Side-chain swaps in a minibinder against a Pararhodobacter head-tail joining protein

The target is a head-tail joining protein from Pararhodobacter, or possibly one domain of it. Its site combines a largely hydrophobic helix near the N-terminus with neighbouring strands and loops that carry both arginines and nonpolar side chains.

Target sequence: MTSVFDGMATRLAGVFGAPDILWLPEGLAPLTVPSIFRMVPVEMADETGEPVLGLAPVWRVPRNKDWARNPQRGDRIQLPDGRIYRLTWVQSSGSPAEDRFLHCALEEAT

The starting binder, a helical protein of 91 residues: SRFREIMAQEEEIKFEFELGAEKAIEEYRENFAGAISIEEWARKNAEIIIKVFFRSLEKDEGIEVSEEERREVRRRYGEYIVRQIEERYRQ

Computed backbone of the complex, before any changes:
């Protein structure tokens, strides 16, 4: 039985004609996943150690029990426009609110 | 009620509305930028995204969503979705 949220993801892709993000796991077949890519502000240090705001790519994706494994460091994603990013870190805290979603830090690939 | 149980899943609802906002922005950039403003696009497509929620409640849960319930969803999430479209487009 499809959850209301799985049904929403499917219908949104159909309504807007916009493909989902492609997860490219190392050693496994690629899989499209309803998920969100964002450039988020983060505090960084400039060359002198002074704090500045930068933008960091992140990927948020709901957990799916049917996956062979969760996304992990070293996997890649491909955005609908063709850009490719590599996972550098995956937050997998035991927090009840965070158990529903994975939050992945990214870097540009190649 | 089942409607109320689903409405309590605020993080899941917001995720799907954010997903809809991202897809609406993609369509705007591909097909409508320069033809209408992002503000007009956001208001029209926030309603489309909310209607997807009602459709999913009906098809996937068997819920007949009352007019009062529809007004509640629009009141709680209408401006949120508009902000998601406008703010993300401008980044």
């Amino acid at each position: 039985m499809t959850s209301v949220f799985d049904g929403m993801a499917t219908r949104l892709a159909g309504v807007f004609g916009a493909p989902d993000i492609l997860w490219l796991p190392e050693g496994l077949a690629p899989l499209t996943v309803p998920s969100i890519f964002r450039m988020v502000p983060v505090e960084m240090a400039d060359e002198t150690g002074e704090p500045v705001l930068g933008l960091a790519p992140v990927w948020r994706v709901p957990r799916n029990k049917d996956w062979a494994r969760n996304p992990q460091r070293g996997d890649r994603i491909q955005l609908p426009d063709g850009r490719i990013y590599r996972l550098t870190w995956v937050q997998s805290s035991g927090s009840p609110a965070e158990d529903r979603f994975l939050h992945c830090a990214l870097e540009e690939a190649t | 009620s089942r409607f109320r149980e689903i409405m309590a899943q605020e993080e899941e609802i917001k995720f799907e509305f954010e997903l809809g906002a991202e897809k609406a922005i993609e369509e705007y950039r591909e097909n409508f930028a320069g033809a209408i403003s992002i503000e007009e696009w956001a208001r029209k497509n926030a309603e489309i995204i909310i209607k997807v929620f009602f459709r999913s409640l009906e098809k996937d849960e068997g819920i007949e969503v009352s007019e009062e319930e529809r007004r509640e969803v629009r009141r709680r999430y209408g401006e949120y979705i508009v902000r998601q479209i406008e703010e993300r487009y401008r980044q």

Binder helices 2 and 3 cover F5, M8, L12 and F16 on the target helix, while acidic binder residues pair with target R11, R60 and R100. All structures and binding changes described here are computed predictions, not laboratory measurements. Each mutant is made from the best design so far, called the reference, and compared with it. Residues belong to the binder unless marked as the target's.

With D60E, in helix 3, the binder's predicted hold on the target is essentially unchanged. D60 contacts target V4 and forms a salt bridge with target R11. Glutamate, one methylene longer, keeps both and also reaches target T2, S3 and G7. The added reach brings no evident benefit, and the starting design remains the reference.

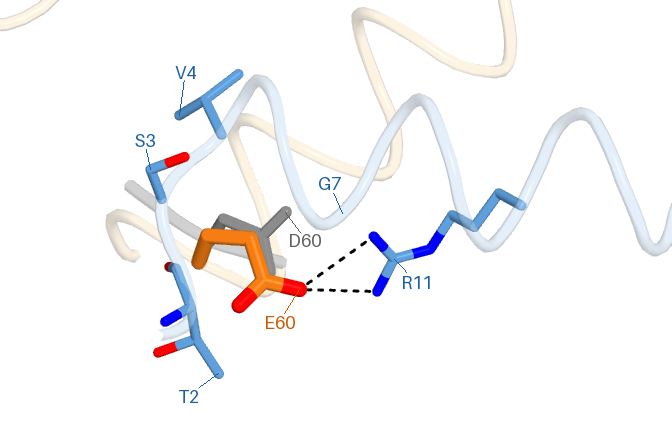
D60E beside target T2, S3, V4, G7 and R11, with the old side chain gray, the new one orange and target residues blue. These views use one predicted model apiece and draw its polar contacts as dashes; a bond that most other predictions lack is treated as absent in the text.

L19W, in helix 2, yields a binder expected to grip the target far less firmly than the reference. L19 rests against target A9, whereas the mutant cannot be placed on the target with confidence. The large indole may not fit between the target's helix and strands.

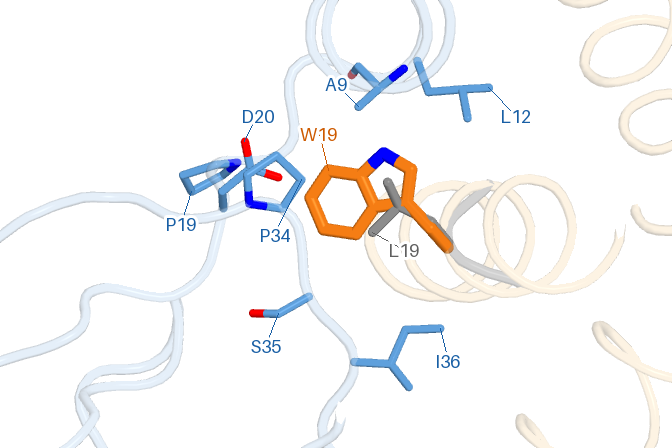
L19W laid onto the reference pose, near target A9, L12, P34 and I36.

L19F is predicted to reduce affinity relative to the reference. The ring keeps target A9 and adds target L12, P34, S35 and I36, but nearby K23 loses its contacts with target L12 and A13 and its hydrogen bond to the backbone of target A18. Together, the two aromatic swaps suggest that bulk here disturbs the surrounding fit, more so as the ring grows. L19 stays.

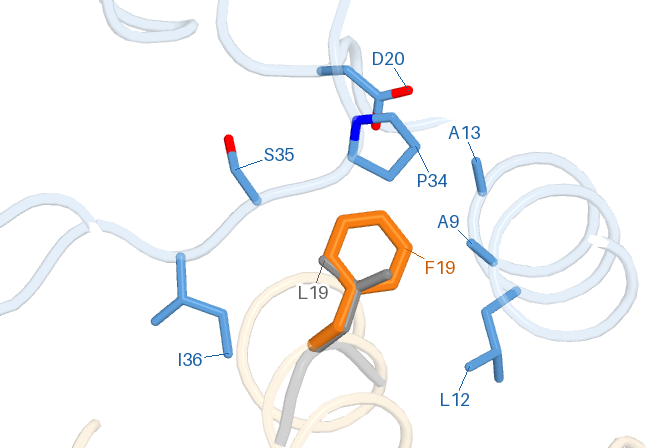
L19F among target A9, L12, P34, S35 and I36.

F15S, in helix 2, falls far behind the reference in modelled binding. F15 lies on a hydrophobic patch formed by target I36, P62 and F101. No reliable arrangement emerges for the mutant, plausibly because a small, polar serine leaves this patch uncovered.

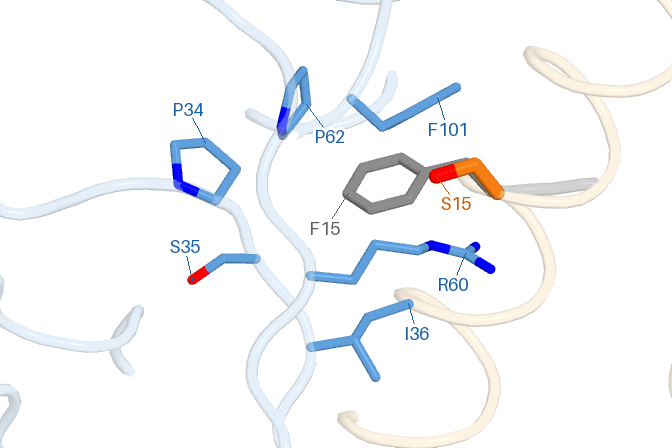
F15S laid onto the reference pose, near target I36, P62 and F101.

The sequence containing F15L is computed to bind much more loosely than the reference. Its position on the target is also uncertain. Since leucine is nonpolar, hydrophobicity alone seems insufficient, and this pose may need the size or flat face of the ring. F15 is retained.

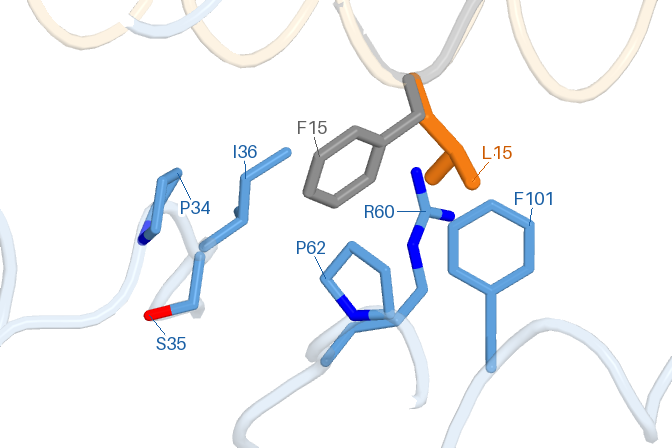
F15L laid onto the reference pose, beside target I36, R60, P62 and F101.

With A24F, further along helix 2, the predicted hold loosens sharply. The methyl group of A24 sits against target F16, and the mutant has no dependable pose. A ring probably needs more room than this close approach allows.

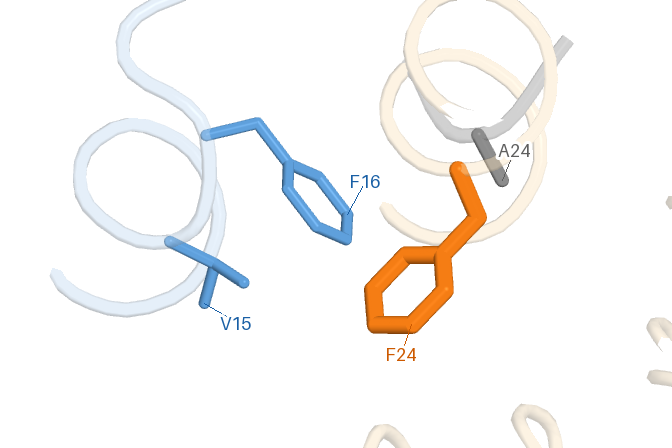
A24F beside target V15 and F16.

E18H, also in helix 2, yields a binder whose modelled grip is much weaker than that of the reference. E18 forms a salt bridge with target R60, which a mostly neutral histidine is unlikely to replace. Loss of that charge pair is a reasonable explanation, although the mutant complex is too uncertain to confirm it.

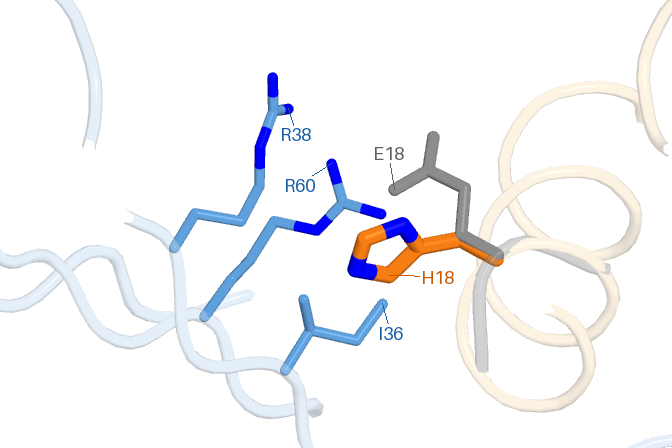
E18H laid onto the reference pose, near target I36, R38 and R60.

I49E, in helix 3, is predicted to reduce affinity greatly. Isoleucine and glutamate both contact target L12 and F16, so the partners stay the same while the chemistry changes. A carboxylate against these nonpolar residues would shed water without gaining a counter-charge, which likely explains the loss. The reference is still the starting design.

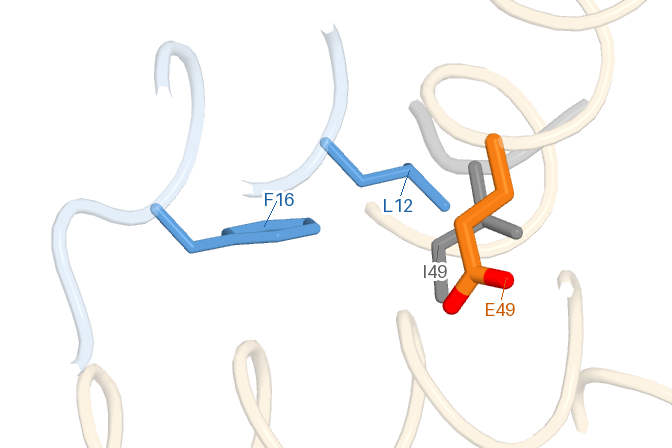
I49E against target L12 and F16.

K23L, in helix 2, outperforms the reference in predicted binding. K23 contacts target L12, A13, F16 and A18, hydrogen bonds to the backbone of target A18 and P19, and pairs with target D20. Leucine gives up the polar links and settles against target L12, F16 and I36.

The pose also shifts. L19 gains target L12, E16 gains a salt bridge with target R100, and F15 moves from target I36, P62 and F101 to target R100. A fully nonpolar side chain appears to suit the junction between the target's helix and strands, though the rearrangement may supply part of the gain. K23L is carried forward in the new reference.

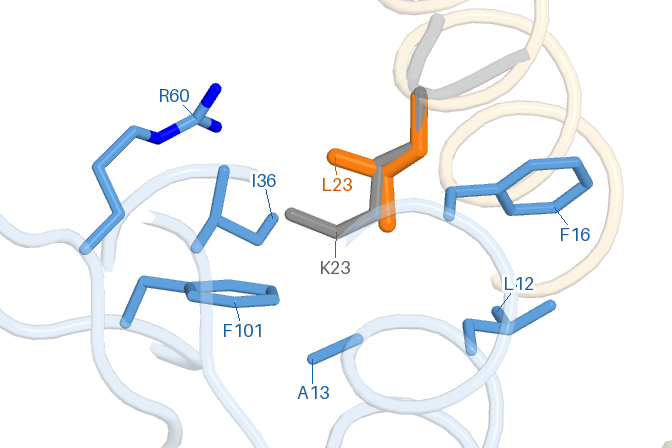
K23L with the old binder laid onto the new pose, near target L12, F16 and I36.

The sequence containing G20V, in helix 2, is expected to bind far more loosely than this reference. G20 only grazes target L12 and F16. Valine makes fuller contact with target L12, but Q9, F15 and L19 lose target F5, R100 and A9, respectively. Although some new contacts form elsewhere, the branched side chain may act as a wedge where glycine lets the helices lie close.

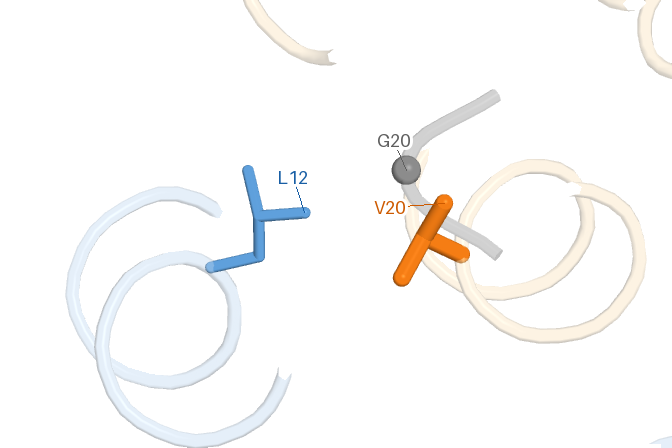
G20V beside target L12.

With E22I, in helix 2, the computed hold stays about the same. E22 brushes target R60, and isoleucine makes similarly faint contact with target A97. The position seems too peripheral for added hydrophobicity to help, and the swap is not kept.

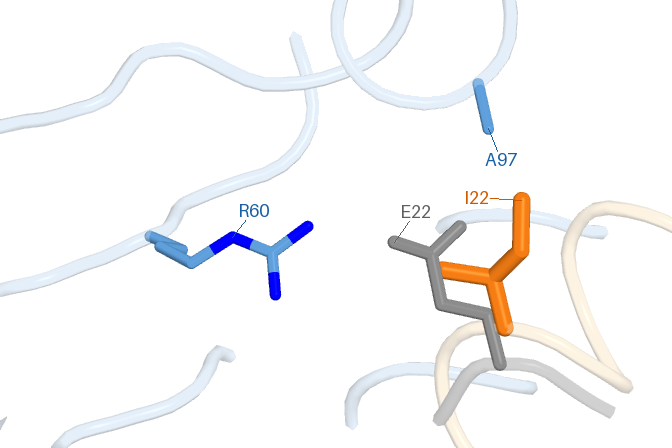
E22I near target R60 and A97.

E61F, in helix 3, yields a binder predicted to grip about as firmly as the reference. E61 touches target S3 and V4 and hydrogen bonds to the backbone of the latter. Phenylalanine loses that bond and lies against target V4 and F5, while Q9 and E12 lose target F5 and F53 gains it. These exchanges may roughly cancel, and E61 remains.

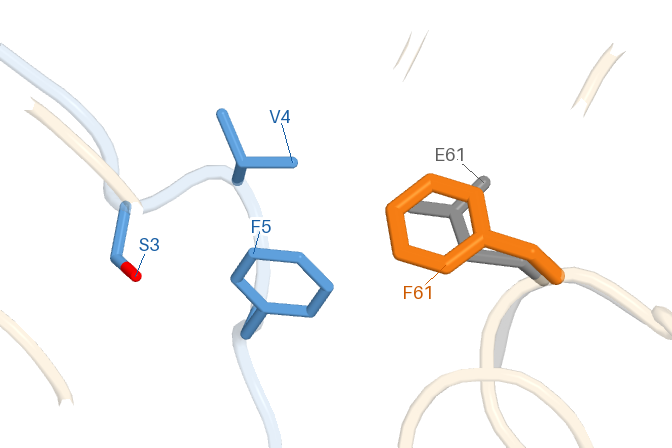
E61F beside target S3, V4 and F5.

E27R, in helix 2, is predicted to leave affinity about where it is. Both side chains contact target F16, and arginine adds a hydrogen bond to the backbone of target V15. Tolerance of a charge reversal suggests that the sign of the charge matters little here. The reference is unchanged.

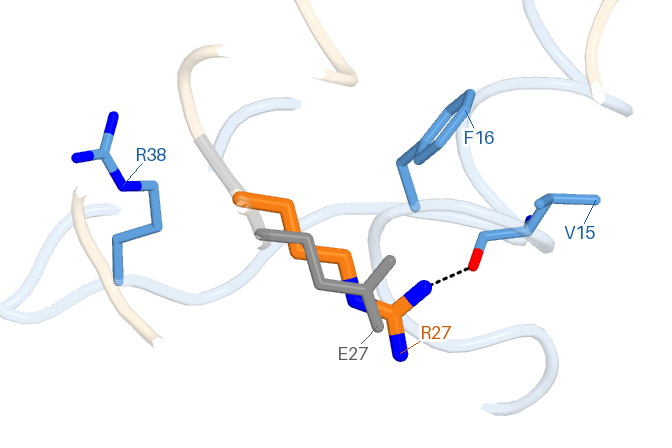
E27R near target V15, F16 and R38.

E22D roughly matches the reference in modelled binding. The shorter aspartate loses the marginal contact with target R60 and finds no stable partner. As with isoleucine, this suggests that position 22 contributes little, and E22 stays.

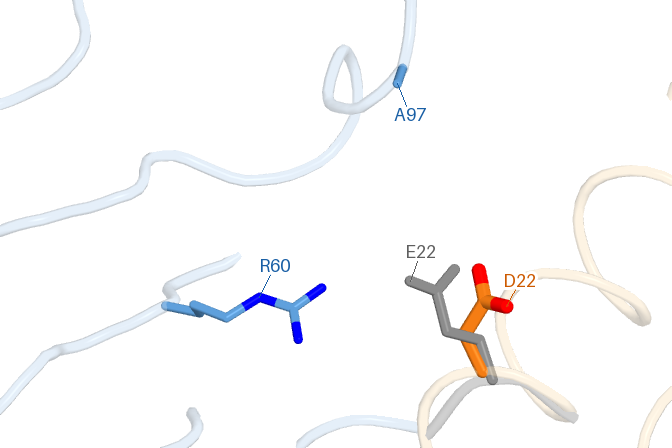
E22D near target R60 and A97.

The sequence containing S56N, in helix 3, is computed to bind more tightly than the reference. S56 contacts target V4 and M8 and hydrogen bonds to target R11. Asparagine instead hydrogen bonds to the backbone of target V4 and G7 while resting on target G7 and M8. Glycine leaves the target's main chain accessible, and the longer amide appears well suited to reach it. Elsewhere, F53 trades target V4 for target F5, and E30 gains contact with target R38. S56N joins K23L in the reference.

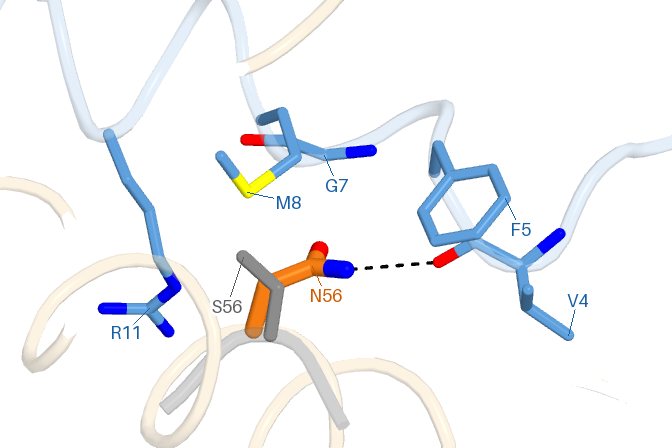
S56N among target V4, F5, G7, M8 and R11.

With E16D, in helix 2, the predicted hold loosens. Both acids contact target F5 and M8 and form a salt bridge with target R100, so these contacts do not explain the result. The shorter side chain may make them with poorer geometry. E16 is retained.

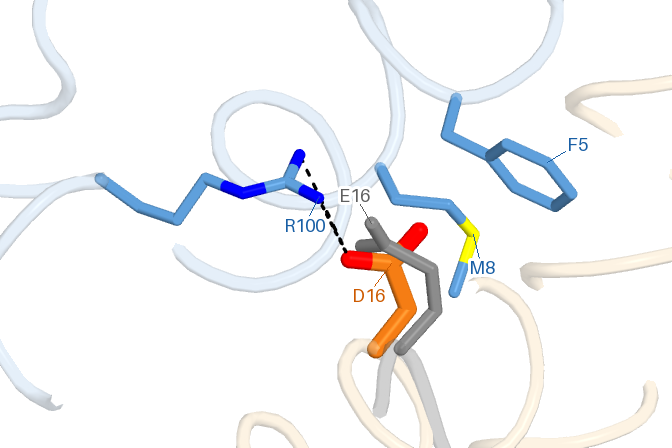
E16D beside target F5, M8 and R100.

The best design overall carries K23L and S56N. It is predicted to bind far better than the starting design, and its interface is modelled with confidence.

Final sequence: SRFREIMAQEEEIKFEFELGAELAIEEYRENFAGAISIEEWARKNAEIIIKVFFRNLEKDEGIEVSEEERREVRRRYGEYIVRQIEERYRQ

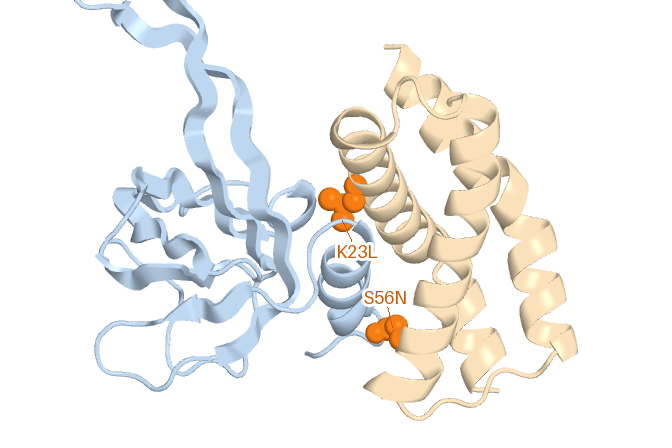
The final complex, with the target pale blue, the binder pale orange and the side chains introduced by K23L and S56N as orange spheres.

For this target, the predictions favor a close nonpolar cover over the target helix. I6, I13 and F53 meet target F5, V52 and F53 meet target M8, and A24 and I49 meet target F16. Leucine is preferred to aromatic rings at position 19 and to lysine at position 23, where it spans target L12, F16 and I36. Positions 20 and 24 do best with their small glycine and alanine. Phenylalanine is favored at position 15, although the evidence comes only from the starting pose.

Around this core, the predictions favor polar side chains that reach a definite partner: asparagine at position 56 for the backbone of target V4 and G7, and glutamate rather than aspartate at position 16, beside target R100. E26, E30 and D60 pair with target R60, R38 and R11, respectively, in the final model. In the starting pose, target R60 pairs with E18, which is strongly preferred to histidine.

The changes to avoid are added bulk at positions 19, 20 and 24, a charge at position 49, and loss of the ring at 15 or the acid at 18. Positions 22, 27, 60 and 61 tolerate the swaps tried without gaining from them. Extra contacts alone do not improve predicted binding, which appears to depend more on side chains fitting the available space and matching the polarity of their partners.